Scientist: The target is a cyclophilin-like domain-containing protein from Gammaproteobacteria: MTAQTKINIAIAGQNVHVALDDTPAARAFIAQLPLTLRFEDYGTTEKISYLPNKLTTEGEPPGYTPVTGDFSYYAPWGNIAVFLKDFSYSRGLVRLGHIESGLEVMNQKGEHEGIVTLLK

The starting nanobody, numbered sequentially along its chain, is: QVQLQESGGGLVQAGGSLRLSCAGSGRLSDLKNIAWFRQAPGKEREFVSSILIERDSTVYRDSVKGRFTIARDNAANAVYLQMNSLKPEDTAVYYCAAEKVKYSWDYWGQGTQVTVSS

Folding the sequences together gives this model.
Amino acid sequence: MTAQTKINIAIAGQNVHVALDDTPAARAFIAQLPLTLRFEDYGTTEKISYLPNKLTTEGEPPGYTPVTGDFSYYAPWGNIAVFLKDFSYSRGLVRLGHIESGLEVMNQKGEHEGIVTLLK
Amino acid sequence: QVQLQESGGGLVQAGGSLRLSCAGSGRLSDLKNIAWFRQAPGKEREFVSSILIERDSTVYRDSVKGRFTIARDNAANAVYLQMNSLKPEDTAVYYCAAEKVKYSWDYWGQGTQVTVSS
Repeated sequence: MTAQTKINIAIAGQNVHVALDDTPAARAFIAQLPLTLRFEDYGTTEKISYLPNKLTTEGEPPGYTPVTGDFSYYAPWGNIAVFLKDFSYSRGLVRLGHIESGLEVMNQKGEHEGIVTLLK
Repeated sequence: QVQLQESGGGLVQAGGSLRLSCAGSGRLSDLKNIAWFRQAPGKEREFVSSILIERDSTVYRDSVKGRFTIARDNAANAVYLQMNSLKPEDTAVYYCAAEKVKYSWDYWGQGTQVTVSS
């Protein structure tokens, strides 16, 4: 039995809870917390935030097909990607986890500053 | 509309260096991202390094970080991959590829062979 790691993203007094996968990339992300990240719209499909320190994706699948609510990392750009809609198979995309609650907070148009912390 | 052509591959001893070039028929500055991928026999094509044009930022596969450097030269309309401290496991066909739209790797070169002998 493996305890699932969870994080909170605090945006303007509202919270987004993410359950992280137990993967090398997700563990690399956790090791950088706490972070203050700027999330910006990329089209209507995703919110993105460029990480100051890029994640290792060694040992991860070459890509995958994201679904709405996925919390992911796009290696070729070095950005966190939060999917607001399902999207097609994407080479270079690595799933880190999935939003459990608060997707609607992310789904607000415009740039948002989020404080990302580990939940116990 | 953009055609990519790699050059600079070859046979080199372990510990040696090679410089790969990716030349484009159209303006490389009009693309979102230009990257190198590689494929060894019997393996899937894997990401090596990229340069995100708008931000002028670079990303490296962890196993090549510190050994490989990606850079662009707008005047030459080219992107280069300087590969130092080469290892036998770097042996592969190296492909230049580009995104004009994020996620859409629609532009690929024909590949250049890199062989690193022990």

Colleague: Every structure and outcome here is computed, and no binding has been measured.

Scientist: What happens with Leu52→Pro and Arg55→Val in the binder's CDR2, plus Trp105→Phe in CDR3?

Colleague: A predicted gain, so this variant becomes the parent sequence. Pro52 and Val55 still touch the target's Trp77 and Tyr50, respectively. Phe105 stays against the target's Pro76 but lacks the ring NH that hydrogen-bonded to its Tyr74. The binder's Glu54 now meets Trp77, while its Lys102 loses a salt bridge to the target's Glu46. These contacts don't explain the gain, and no single swap can take the credit.

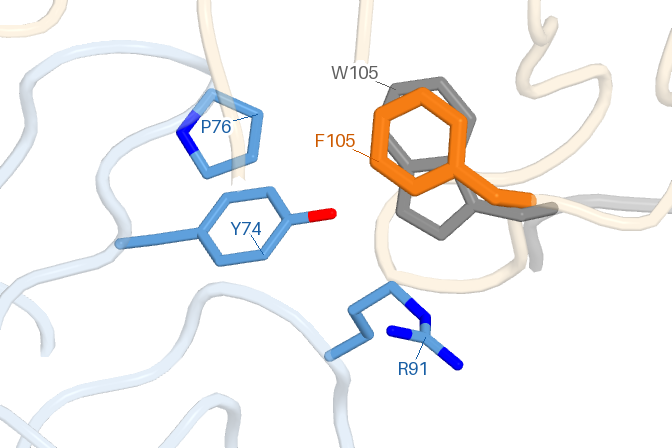
Trp105→Phe near target Tyr74, Pro76 and Arg91, with the old side chain gray, the new one orange and target residues blue. Throughout, dashed lines are the polar contacts of just the one model drawn; the text goes by what most predictions agree on, which may be fewer bonds.

Scientist: And Tyr103→Trp alone, in CDR3?

Colleague: That brings a large predicted loss, and the parent stays. Tyrosine hydrogen-bonds to the target's Glu46 and nestles against its Tyr74, Phe87 and Ser90. With tryptophan, the binder has no reliable placement. The bulkier ring, lacking a hydroxyl, probably suits this partly polar pocket poorly.

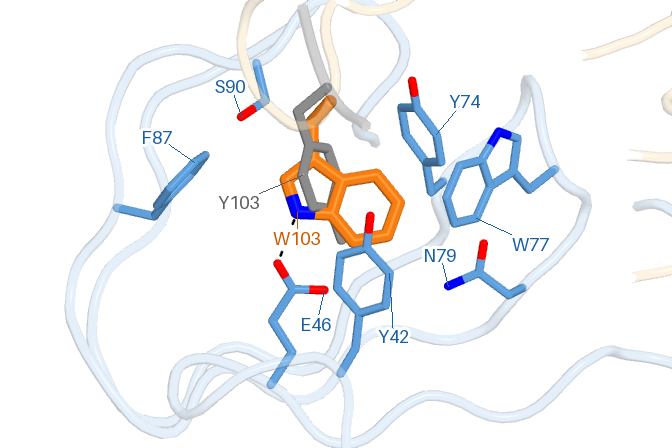
Tyr103→Trp among target Glu46, Tyr74, Phe87 and Ser90.

Scientist: What about Asn33→Leu in CDR1?

Colleague: It gives a predicted gain and joins the parent sequence. Asparagine hydrogen-bonded to the backbone of the target's Pro76, whereas leucine lies against both Pro76 and Trp77. Nonpolar packing on those rings seems worth more than that bond. The binder's Lys102 also recovers its salt bridge, and its Ser57 bonds to Trp77's backbone, although two framework contacts disappear.

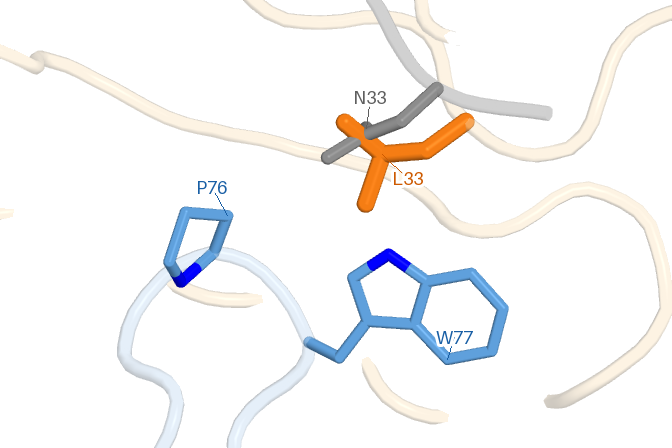
Asn33→Leu beside target Pro76 and Trp77.

Scientist: Suppose we combine Ser50→Thr and Ser57→Gly in CDR2 with Glu99→Arg in CDR3.

Colleague: The predicted loss is large, with no dependable binding arrangement, so we keep the parent. There, Ser50 hydrogen-bonds to the target's Pro76 backbone, Ser57 to its Lys54 and Trp77 backbone, and Glu99 to its Tyr74 and Trp77. Arginine cannot accept hydrogen bonds as glutamate does, and glycine has no hydroxyl, so several bonds may fail together.

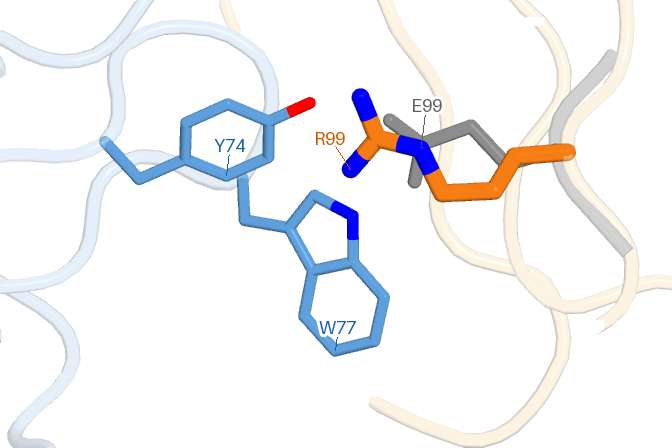
Glu99→Arg near target Tyr74 and Trp77, with the variant laid onto the parent's pose.

Scientist: How do Ser57→Ile, Val59→Pro and Glu99→Asn fare?

Colleague: They produce a large predicted loss and are dropped. The binder's position becomes uncertain. Isoleucine removes Ser57's hydroxyl, and asparagine is shorter than Glu99 and uncharged. Val59, in CDR2, normally rests against the target's Lys54, and proline could distort the backbone there.

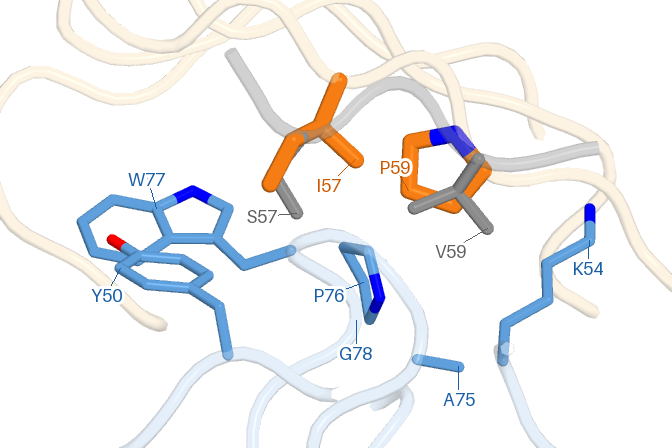
Val59→Pro and Ser57→Ile near target Tyr50, Lys54, Pro76 and Trp77.

Scientist: Take Lys32→Phe in CDR1, with Val59→Thr and Tyr103→Glu.

Colleague: A large predicted loss, leaving the parent unchanged. Lys32 lay against the target's Trp77, which phenylalanine only grazes, while Thr59 keeps the contact with target Lys54. Glu103 still touches the target's Tyr74 and Phe87, but puts a negative charge beside Glu46, where tyrosine offered a hydrogen bond. Repulsion is a plausible contributor, though that swap isn't isolated.

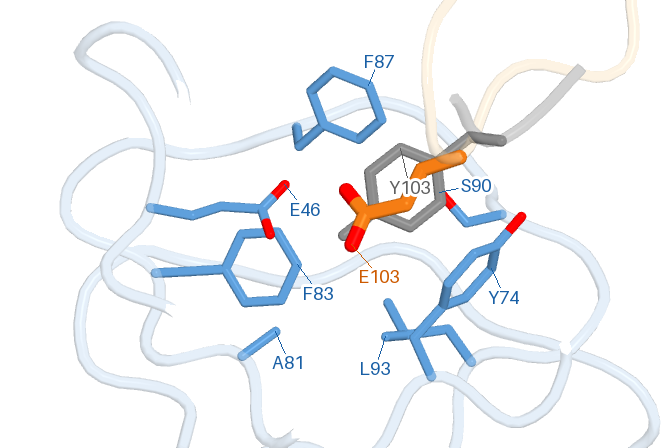
Tyr103→Glu among target Glu46, Tyr74, Phe87 and Ser90.

Scientist: What comes of Ser50→Arg, Glu99→Arg and Phe105→Tyr?

Colleague: We stay with the parent, since the predicted loss is large. No convincing complex emerges. Two long, positive side chains replace hydrogen-bonding partners of the target's Pro76, Tyr74 and Trp77, which may crowd that patch. Tyrosine only adds a hydroxyl to the ring lying on Pro76, but its own effect can't be separated.

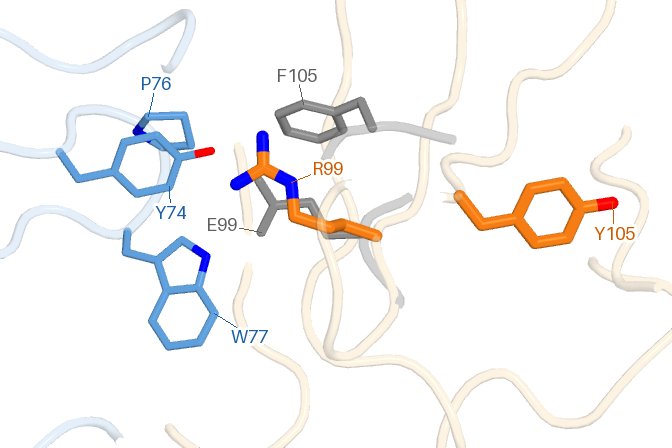
Glu99→Arg and Phe105→Tyr near target Tyr74, Pro76 and Trp77, superimposed on the parent's pose.

Scientist: And Ser50→Tyr, Ser57→Leu and Tyr103→Lys?

Colleague: This variant shows a large predicted loss and is set aside. Lysine might seem a good partner for the target's Glu46, but it gives up the ring that sat against Tyr74 and Phe87. Two small, hydrogen-bonding serines also become bulky. With no settled placement, the blame is hard to divide.

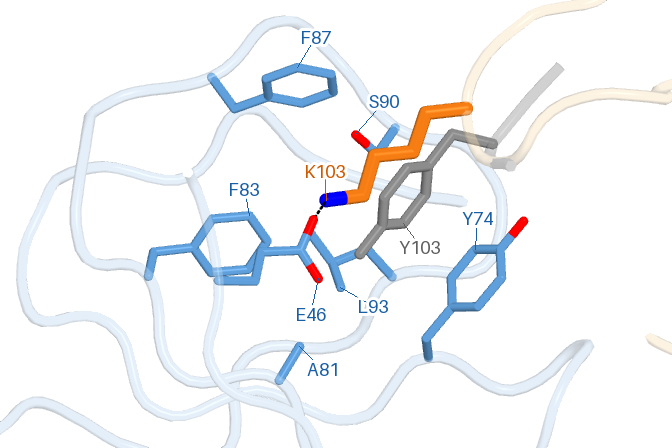
Tyr103→Lys among target Glu46, Tyr74, Phe87 and Ser90.

Scientist: What about Leu28→Ile in CDR1, with Glu99→Phe and Lys102→Arg in CDR3?

Colleague: The result is a large predicted loss, and the parent holds. Leu28 has no steady target contact. Lys102, however, runs along the target's Tyr42, Tyr74 and Trp77, pairs with Glu46 and hydrogen-bonds to Asn79. Arginine keeps the charge but changes the tip, while phenylalanine cannot make Glu99's bonds. Either might explain why the variant docks unreliably.

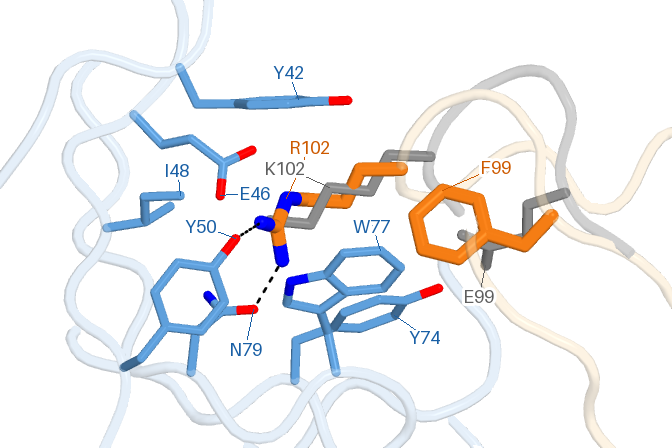
Lys102→Arg and Glu99→Phe near target Tyr42, Glu46, Tyr74, Trp77 and Asn79.

Scientist: How does the binder take Leu33→Trp, Val55→Met and Val59→Tyr?

Colleague: With a large predicted loss, so none is kept. All three enlarge side chains that already touch the target: Leu33 at Pro76 and Trp77, Val55 at Tyr50, and Val59 at Lys54. No trustworthy arrangement is found, perhaps because the added bulk doesn't fit.

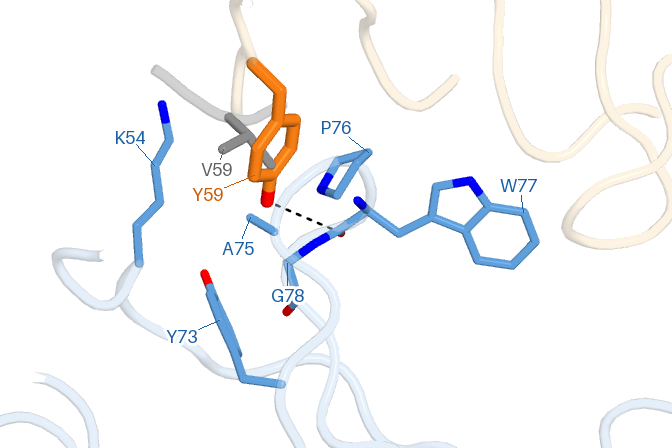
Val59→Tyr near target Lys54, Tyr73 and Pro76.

Scientist: Consider Ile53→Thr and Ser57→Thr in CDR2, with Lys102→Arg.

Colleague: That is a predicted loss, and the parent remains. Position 53 has no steady target contact either way. Thr57 keeps the bond to the target's Lys54 but loses Tyr50 and the Trp77 backbone. Arg102 retains the aromatic contacts and the Asn79 bond, and adds a bond to target Tyr50, yet the Glu46 salt bridge goes. Positive charge alone seems insufficient to preserve that pairing.

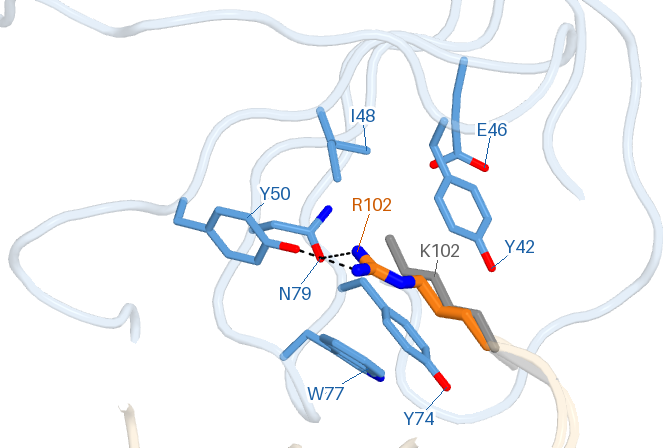
Lys102→Arg among target Tyr42, Glu46, Tyr50, Tyr74, Trp77 and Asn79.

Scientist: What do Asp30→Ser in CDR1, Pro52→Leu and Val55→Arg do?

Colleague: They yield a predicted gain and form the new parent sequence. Positions 52 and 55 return to their starting residues. Proline by now only brushes the target's Trp77, whereas leucine reaches both Trp77 and Tyr50, and Arg55 lies against Tyr50 as valine did. Fuller packing may outweigh the two hydrogen bonds that the binder's Ser57 loses. Position 30 makes no lasting contact, though its swap could still contribute.

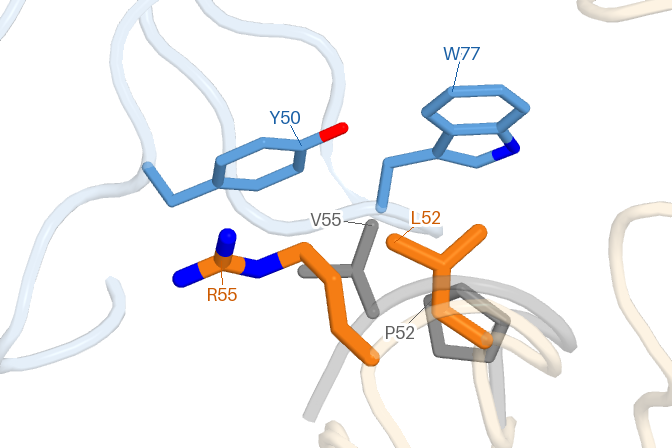
Pro52→Leu and Val55→Arg beside target Tyr50 and Trp77.

Scientist: And Leu33→Met by itself?

Colleague: Leucine stays, because methionine causes a large predicted loss. Both touch the target's Pro76 and Trp77, although the binder's Leu52 now loses target Tyr50. The contacts hardly account for so big a drop. Leucine's branched shape may fit better than a flexible, straight chain.

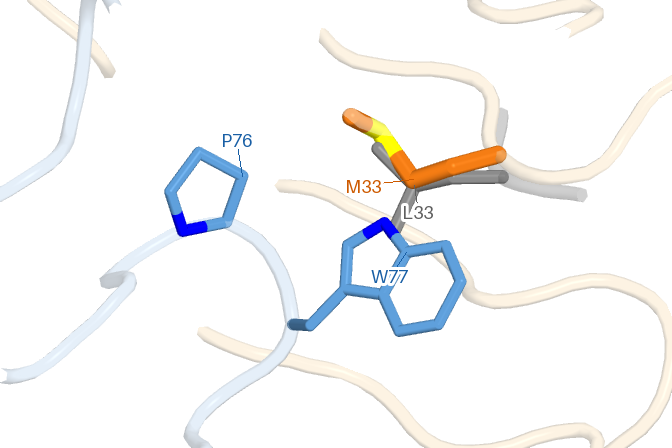
Leu33→Met beside target Pro76 and Trp77.

Scientist: What happens with Leu33→Ser, Ser50→Leu and Phe105→Gln?

Colleague: The predictions show a large loss, and the variant is discarded. All three positions meet the target's Pro76 in the parent. Two nonpolar contacts turn polar, while the hydroxyl that bonded to its backbone is removed. That mismatch could be why the binder finds no clear seat.

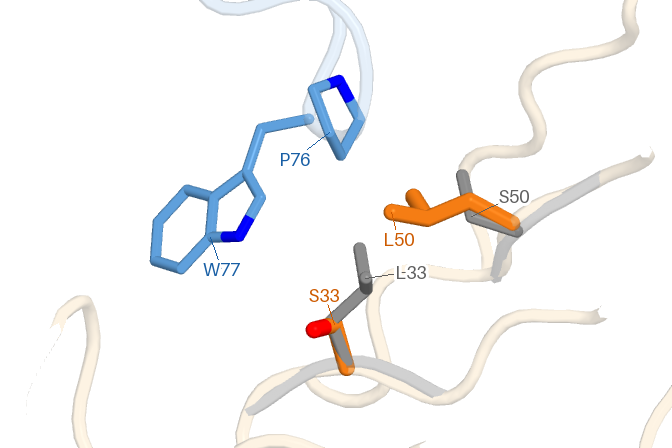
Leu33→Ser and Ser50→Leu near target Pro76 and Trp77, overlaid on the parent's pose.

Scientist: How about Ser50→Tyr, Val59→Ala and Glu99→Val?

Colleague: A large predicted loss follows, so the parent carries on. The modelled complex is too uncertain to show new contacts. Valine cannot bond to the target's Tyr74 and Trp77, alanine offers its Lys54 less surface, and tyrosine may be too big for serine's place beside Pro76.

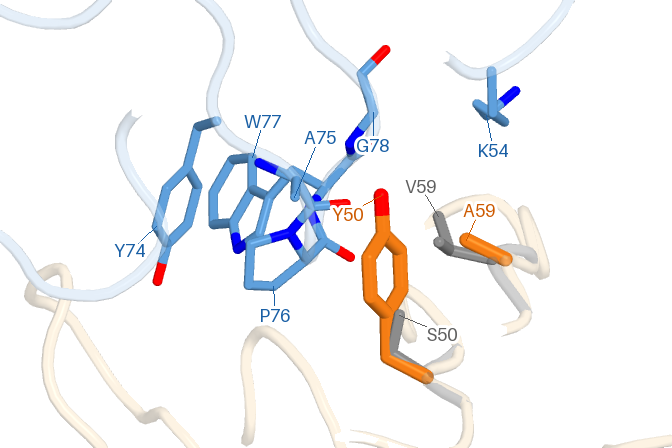
Ser50→Tyr and Val59→Ala near target Lys54, Pro76 and Trp77, laid onto the parent's pose.

Scientist: And Leu33→Asp, Leu52→Trp and Tyr103→Asn?

Colleague: These add up to a large predicted loss and aren't adopted. Aspartate brings charge to the position facing the target's Pro76 and Trp77, tryptophan adds bulk by its Tyr50, and asparagine removes the ring against its Tyr74 and Phe87. Any of these could leave the placement unresolved, as it is here.

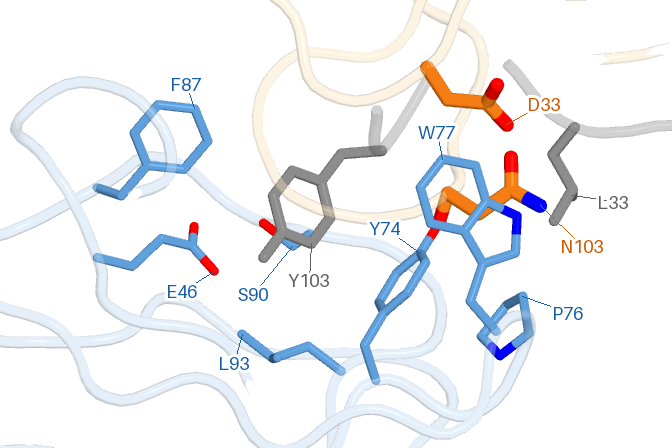
Tyr103→Asn and Leu33→Asp near target Glu46, Tyr74, Pro76, Trp77 and Phe87.

Scientist: What of Ser50→Asp, Val59→Leu and Phe105→His?

Colleague: The parent stands, as this is a large predicted loss with no well-defined docking. Aspartate ordinarily cannot donate a hydrogen bond as serine does to the backbone of target Pro76. Histidine offers that proline a more polar ring, and leucine alters the shape facing target Lys54. Their separate effects are unknown.

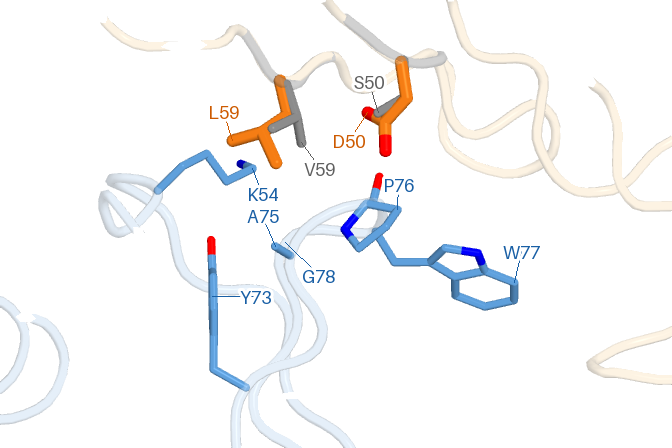
Val59→Leu and Ser50→Asp near target Lys54, Pro76 and Trp77, superimposed on the parent's pose.

Scientist: Which design comes out best overall?

Colleague: The current parent, a large predicted gain over the start, with a confidently modelled interface. Its net swaps are Asp30→Ser, Asn33→Leu and Trp105→Phe: QVQLQESGGGLVQAGGSLRLSCAGSGRLSSLKLIAWFRQAPGKEREFVSSILIERDSTVYRDSVKGRFTIARDNAANAVYLQMNSLKPEDTAVYYCAAEKVKYSFDYWGQGTQVTVSS

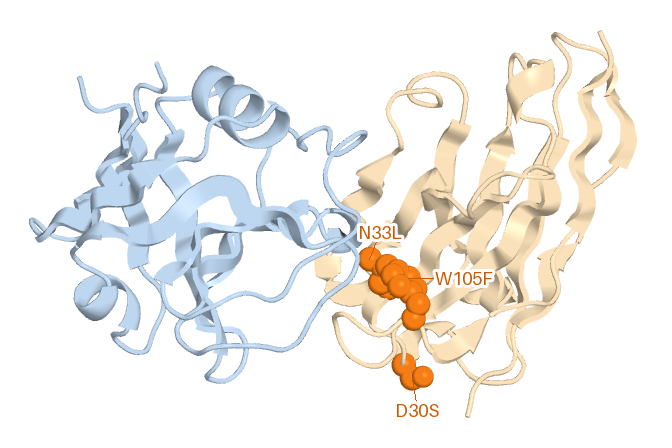
The final complex, with the target pale blue, the binder pale orange and side chains that differ from the start as orange spheres.

Scientist: So what does this target want from a binder?

Colleague: The predictions favor nonpolar cover for the target's Pro76 and Trp77, supplied by the binder's Leu33, Leu52 and Phe105 and framework Phe47. They also favor precisely placed polar groups: tyrosine at binder position 103 and lysine at 102 for the target's Glu46 and its aromatic neighbors, glutamate at 99 for Tyr74 and Trp77, and a small serine at 50 for the Pro76 backbone.

Leu33 and Tyr103 have the firmest support, from single swaps, and the rest is inferred from combinations and contacts. The predictions argue against added bulk at 50 or 103, negative charge beside the target's Glu46, and giving up Glu99's hydrogen bonds. Even a similar side chain, such as methionine for Leu33, can bring a large predicted loss.